# Fitting a helical minibinder to a Paraprevotella protein

How does a small protein cover a surface that is oily in one place and charged right next door? Our site, on a conserved domain protein from Paraprevotella xylaniphila, combines loops bearing aromatic and acidic residues with a lysine-bearing helix. A binder has to shelter nonpolar groups from water without stranding the polar ones.

Target sequence: MYFCSKKVMLNTFKNYLLINNITIQNEDETTISFKKDDLYYLFVIYKDDPFYFRIMLPNLLQVTDNKDKIIQLVNDINLKFKVAKVFIVDDKNVWISVEQFAYTMDKIDDLFNRIFILYASILEEIKVKIKDL

Starting binder, 67 residues long: GPTAEDLEAYLEEIDDEYDAIEEEGKKDPGMTEEDVKEKLKELEERLKKEGPKFEEALKELIKKYEQ

Computed backbone of the complex, before any changes:
């Protein structure tokens, strides 16, 4: 049983990015920022819970004068997709957060792969639905 | 057997040793990047080997974090 620790998780995610030719933009003790497919993401761990991380996509799109339709889109995405949160920050920007409990490092690269497949599906759904606004 | 607090302390020890190995690599000109990677790999193998003794402690710790 290969338990997660904060440092092992951060290093493992950095190596995952390297193996997949994804450039790290910035990093600190809890956060790695990176650019994938022209979008900027954050990988975040927490000092007080070694078994929890987030992969976030801030500022995906701006809220326009179609706010009620954007709120409905956000609700529809949240209902459809597992483990993801889509939400509006400061009435301005839509964010996505994929959040995970992970207790062991076993198969963690497969989990990272699955998260990015999930992101691809969510982003495609949003792209299609935005055309109908 | 080990408690939830014992597991927390163990994981903090692992993280502290991780940092110490990286700092040693920065300070010791005789230590290569490959030497650092090997020491980190040994630390990860120790975590894998010792992890099973904390299985019940993990159950207790999960309850604590769900508060």
């Amino acid at each position: 049983m290969y338990f997660c620790s904060k440092k092992v998780m951060l290093n493992t995610f950095k190596n995952y990015l390297l193996i997949n030719n994804i450039t790290i933009q910035n990093e600190d003790e809890t956060t790695i920022s990176f650019k994938k497919d022209d979008l900027y993401y954050l990988f975040v761990i927490y000092k007080d819970d070694p078994f929890y991380f987030r992969i976030m996509l801030p500022n995906l799109l701006q809220v326009t004068d179609n706010k009620d339709k954007i709120i409905q889109l956000v609700n529809d995405i949240n209902l459809k997709f597992k483990v993801a949160k889509v939400f509006i920050v400061d009435d301005k920007n839509v964010w996505i957060s994929v959040e995970q409990f992970a207790y062991t490092m076993d198969k963690i690269d497969d989990l990272f792969n699955r998260i990015f497949i999930l992101y691809a599906s969510i982003l495609e759904e949003i792209k299609v639905k935005i055309k109908d606004l | 057997g080990p408690t939830a607090e014992d597991l927390e302390a163990y994981l903090e020890e692992i993280d502290d040793e991780y940092d110490a190995i990286e700092e040693e690599g920065k300070k010791d000109p005789g230590m290569t990047e490959e030497d650092v990677k090997e020491k980190l790999k040994e630390l990860e193998e120790r975590l894998k080997k010792e992890g099973p003794k904390f299985e019940e402690a993990l159950k207790e710790l999960i309850k604590k974090y769900e508060q």

Every structure here is a computed model, and every binding outcome is a prediction rather than a measurement. Each variant mutates the best binder so far, called the working design, and is compared with it.

## 1. Lys48Ala

According to the structural model, Lys48Ala decreases binding. Lys48, on the binder's second helix, rests against target Tyr2, whereas alanine only grazes that ring and target Met1. Binder Asp15 also loses its hydrogen bond to the backbone of target Lys6. Lysine's long hydrocarbon stem probably makes useful cover for the ring, and it stays.

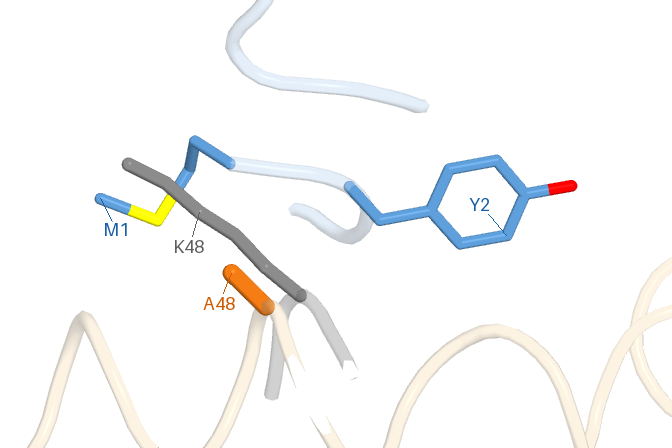
Lys48Ala beside target Met1 and Tyr2, with the old side chain gray, the new one orange and target residues blue. Each close-up shows one of several predicted models, with close polar atoms joined by dashes; the text follows the consensus of the predictions, so the two can differ.

## 2. Tyr65Leu

With Tyr65Leu, predicted binding improves greatly. Near the end of the second helix, tyrosine lies against target Asp49, Pro50 and Phe51. Leucine keeps the Asp49 and Phe51 contacts, while binder Leu11 picks up Pro50. The smaller nonpolar side chain may let both helices settle around this loop. This variant becomes the working design.

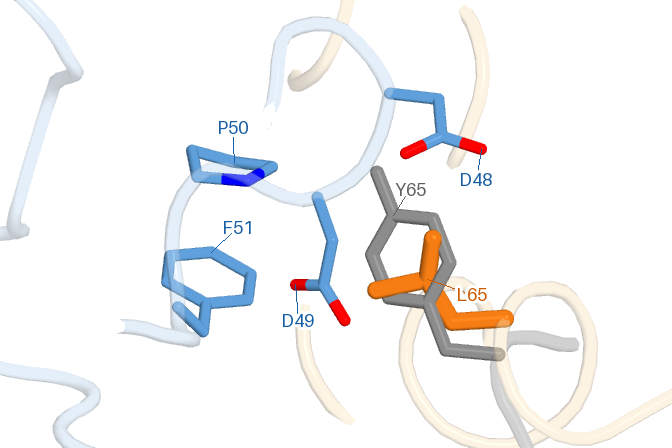
Tyr65Leu beside target Asp48, Asp49, Pro50 and Phe51.

## 3. Lys48Ala

The computed effect of Lys48Ala, now alongside Leu65, is strongly unfavorable. Alanine meets target Met1 instead of Tyr2. Elsewhere, binder Glu55 loses target Met1, binder Tyr18 loses target Val8, and binder Asp15 again loses its bond to the target Lys6 backbone. The new contact apparently cannot repay these losses, so lysine remains.

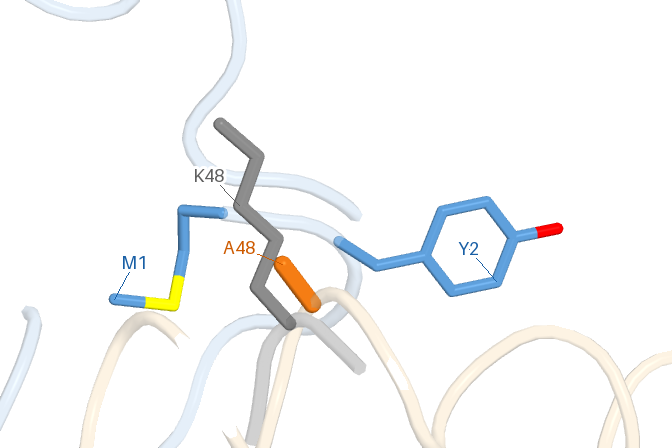
Lys48Ala with target Met1 and Tyr2.

## 4. Glu22Tyr

The Glu22Tyr change lowers the binder's predicted affinity. Neither side chain makes a lasting target contact from this first-helix position, so the contacts do not explain the drop. Glutamate is kept.

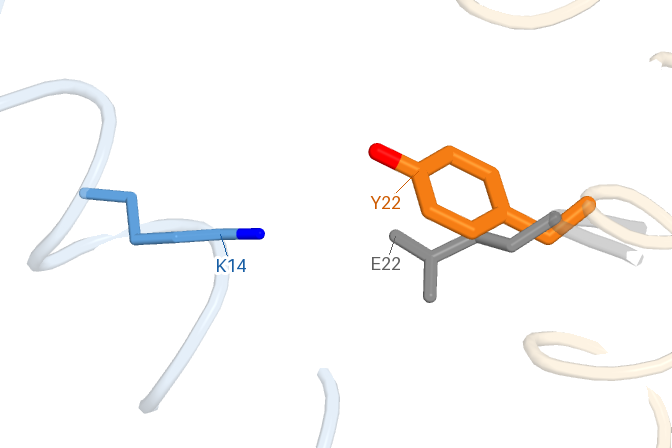
Glu22Tyr with target Lys14.

## 5. Gly51Ala

Modeled binding by the Gly51Ala variant trails that of the working design. Glycine, in the second helix, only brushes target Met1 and Phe3. Alanine presses against Phe3, but binder Leu47 loses that ring, binder Leu11 loses target Pro50, and binder Asp15 loses its bond to the target Lys6 backbone. Even one methyl group may wedge the surfaces apart. Glycine stays.

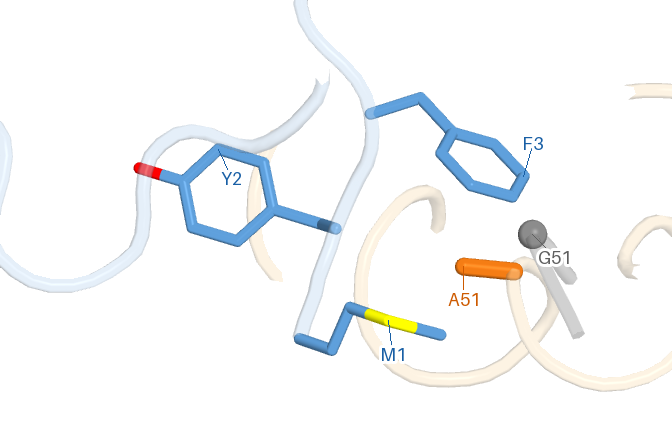
Gly51Ala beside target Met1, Tyr2 and Phe3.

## 6. Asp15Glu

According to the model, Asp15Glu sharply decreases binding. From the first helix, aspartate hydrogen-bonds to target Ser5 and to the backbone of Lys6 and Lys7. The glutamate variant cannot be placed reliably on the target and is dropped. Since the charge is unchanged, the extra carbon probably spoils a precise geometry.

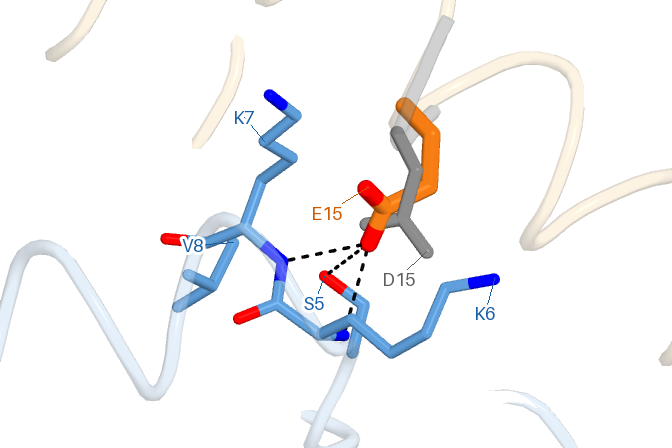
Asp15Glu with target Ser5, Lys6, Lys7 and Val8.

## 7. Glu44Pro

With Glu44Pro, predicted binding weakens greatly. Glutamate, in the second helix, leans on target Tyr2, while proline only skims Tyr2 and Val8. Contact with target Val8 also passes from binder Tyr18 to binder Leu47. Lost packing may be compounded by helix distortion, since proline cannot donate a backbone hydrogen bond. Glutamate remains.

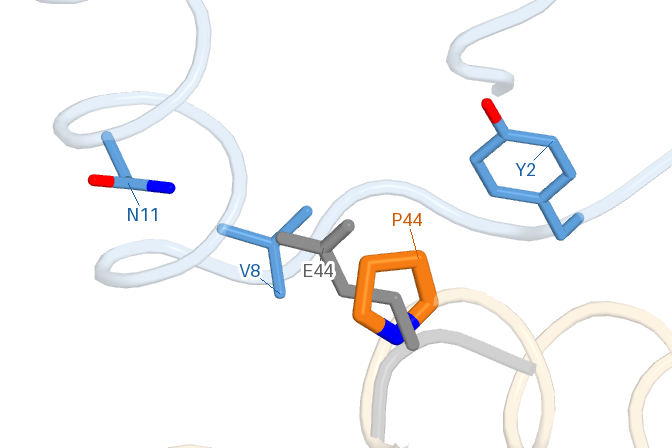
Glu44Pro near target Tyr2, Val8 and Asn11.

## 8. Lys59Pro

The computed effect of Lys59Pro is strongly favorable. Neither residue holds a steady contact with the target, but others shift. Binder Glu55 gains a hydrogen bond to the target Met1 backbone and packs against target Phe3, while binder Glu44 takes over target Val8 from binder Tyr18. Proline may bend the second helix into a better fit here. It joins Leu65 in the working design.

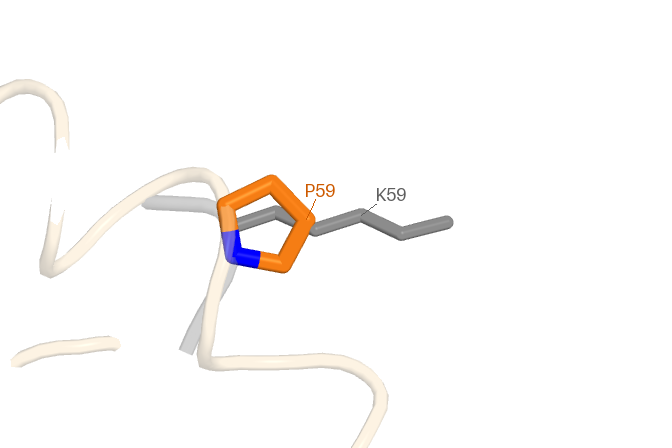
Lys59Pro, with no target residue close enough to draw.

## 9. Tyr18Leu

The Tyr18Leu change decreases the binder's expected affinity. On the first helix, tyrosine lies against target Lys7 and Asn11 and hydrogen-bonds to the latter. Leucine touches target Lys7 and Val8 but gives up Asn11, and binder Glu55 loses target Phe3. Tyrosine's reach and polar tip seem better suited to this spot, so it stays.

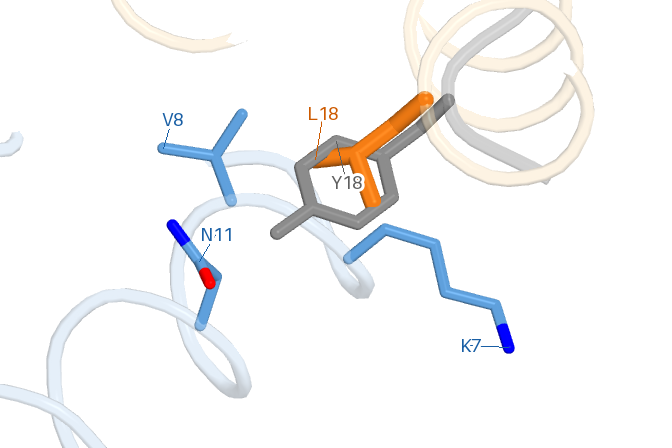
Tyr18Leu beside target Lys7, Val8 and Asn11.

## 10. Ile14Glu

Predicted binding by the Ile14Glu variant falls far behind that of the working design. Isoleucine makes only glancing contact with target Ser5 and Val8, yet with glutamate no trustworthy bound arrangement emerges. One possibility is that a partly buried charge beside binder Asp15 is too costly. Isoleucine is retained.

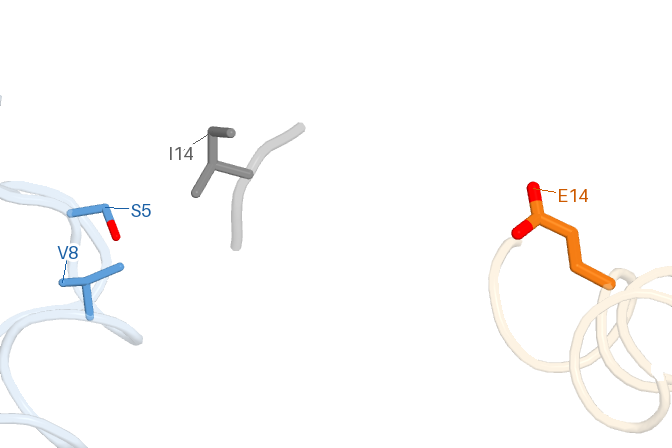
Ile14Glu laid onto the earlier design's pose, near target Ser5 and Val8.

## 11. Glu66Thr

According to the model, Glu66Thr leaves binding essentially unaffected. Glutamate, near the binder's end, sits close to the similarly charged target Asp49, and threonine has no steady target partner. Any repulsion is probably weak, perhaps screened by water. The mutation is not carried forward.

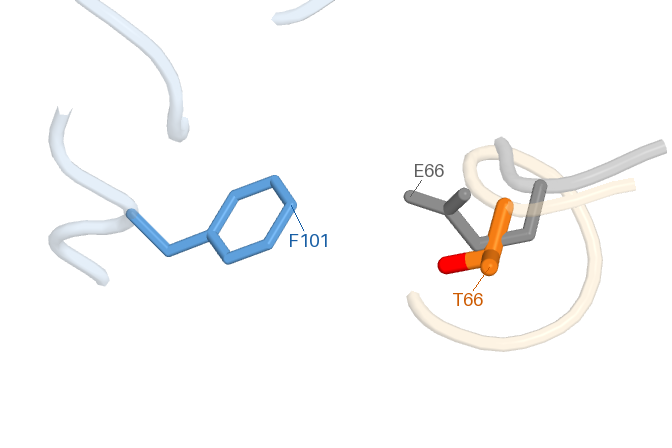
Glu66Thr with target Phe101.

## 12. Leu47Ala

With Leu47Ala, modeled binding weakens. From the second helix, leucine spans target Tyr2 and Phe3, but alanine reaches only Tyr2. Binder Leu11 gains target Phe3, and binder Glu44 moves from target Val8 to Tyr2. This reshuffling apparently cannot replace leucine's bulk, so leucine stays.

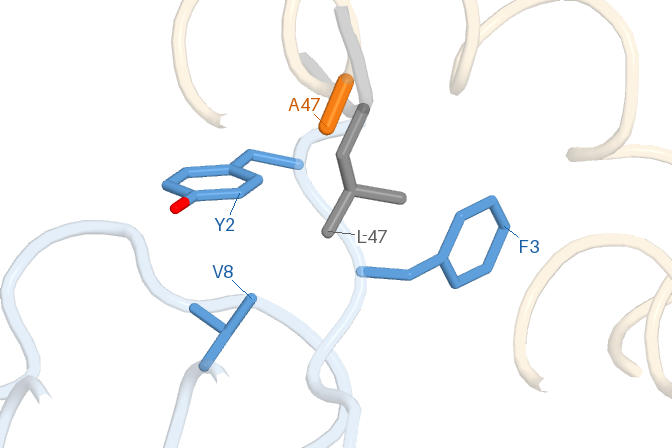
Leu47Ala beside target Tyr2, Phe3 and Val8.

## 13. Asp15Ser

The predicted effect of Asp15Ser is strongly unfavorable. Serine scarcely reaches target Ser5, Lys6 and Lys7, and aspartate's hydrogen bonds disappear. Together with the glutamate variant, this suggests that the position needs both a carboxylate and a particular length. Aspartate remains.

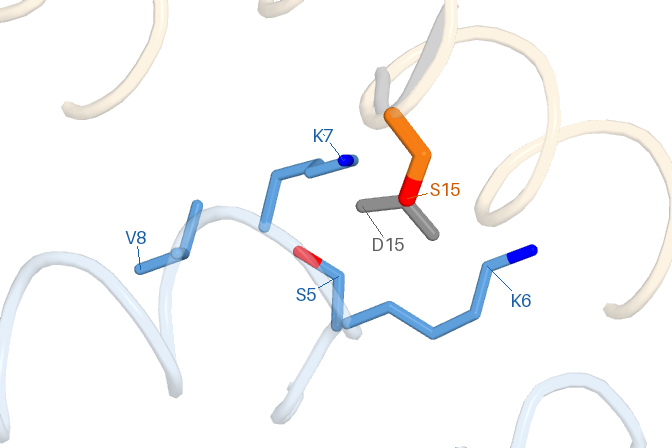
Asp15Ser with target Ser5, Lys6, Lys7 and Val8.

## 14. Leu61Phe

The Leu61Phe change does not appreciably alter computed affinity. Leucine, on the second helix, already meets target Phe51, and phenylalanine adds target Pro50. The position seems to tolerate a larger nonpolar group without rewarding it. Leucine is kept.

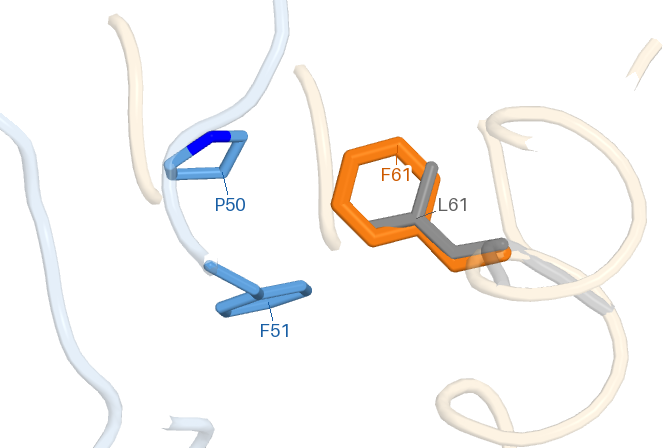
Leu61Phe beside target Pro50 and Phe51.

## 15. Glu12Asp

Expected binding by the Glu12Asp variant resembles that of the working design. Glu12 forms a salt bridge with target Lys6 in the starting model but has no steady partner by this stage, and aspartate merely grazes that lysine. The pairing appears dispensable, and the working design is unchanged.

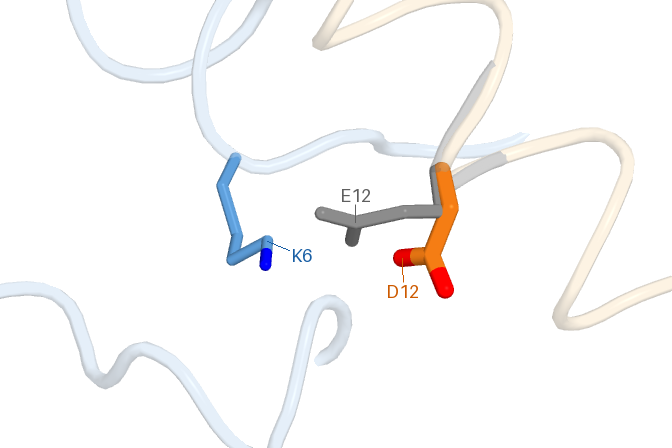
Glu12Asp near target Lys6.

## 16. Glu13Gln

According to the model, Glu13Gln leaves binding about the same. Neither side chain engages the target steadily from this first-helix position, which may be why removing the charge matters little. Glutamate stays.

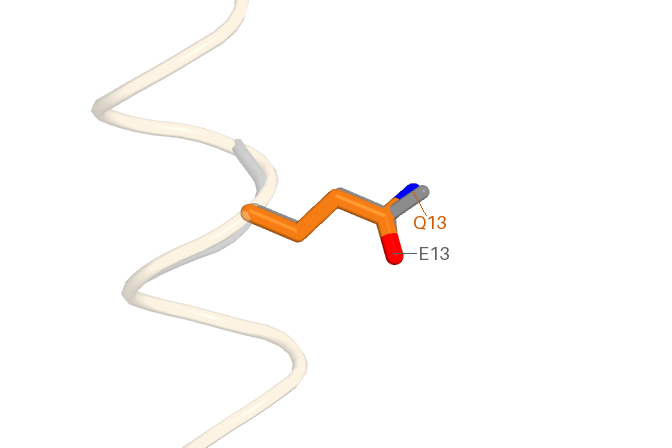
Glu13Gln, with no target residue near enough to show.

## What this target wants

The best design combines Tyr65Leu + Lys59Pro and is predicted to bind far better than the starting binder, with a confidently modeled interface.

Final sequence: GPTAEDLEAYLEEIDDEYDAIEEEGKKDPGMTEEDVKEKLKELEERLKKEGPKFEEALPELIKKLEQ

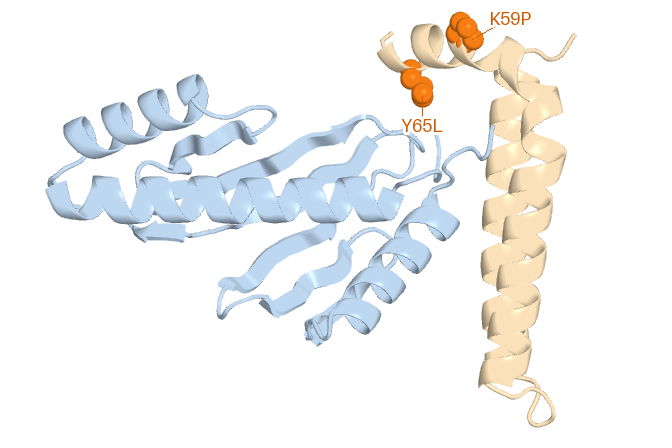
The final complex, with the target pale blue, the binder pale orange and the side chains that differ from the start as orange spheres.

At the polar end of the site, the predictions favor aspartate at binder position 15, bonded to target Ser5 and the backbone of Lys6 and Lys7. They also favor nonpolar Ile14 beside it and binder Tyr18 reaching target Asn11. Binder Asp19 forms a salt bridge with target Lys7, though no variant tests it.

Over the aromatic loops, the predictions favor well-fitted hydrocarbon. Binder Leu47 and Lys48 cover target Tyr2, with Leu47 also meeting Phe3 and binder Gly51 apparently leaving room for that ring. Against target Phe51, leucine is preferred to tyrosine at binder position 65, while leucine or phenylalanine serves at 61. Binder Leu7, Leu11, Phe54, Leu58 and Ile62 complete this nonpolar face, all untested.

The models argue against resizing binder Asp15, putting glutamate at 14, trimming 47 or 48 to alanine, enlarging 51, or placing tyrosine at 22. Proline depends on location: the predictions disfavor it at interface position 44 and favor it at 59, where it may help binder Glu55 engage target Met1 and Phe3.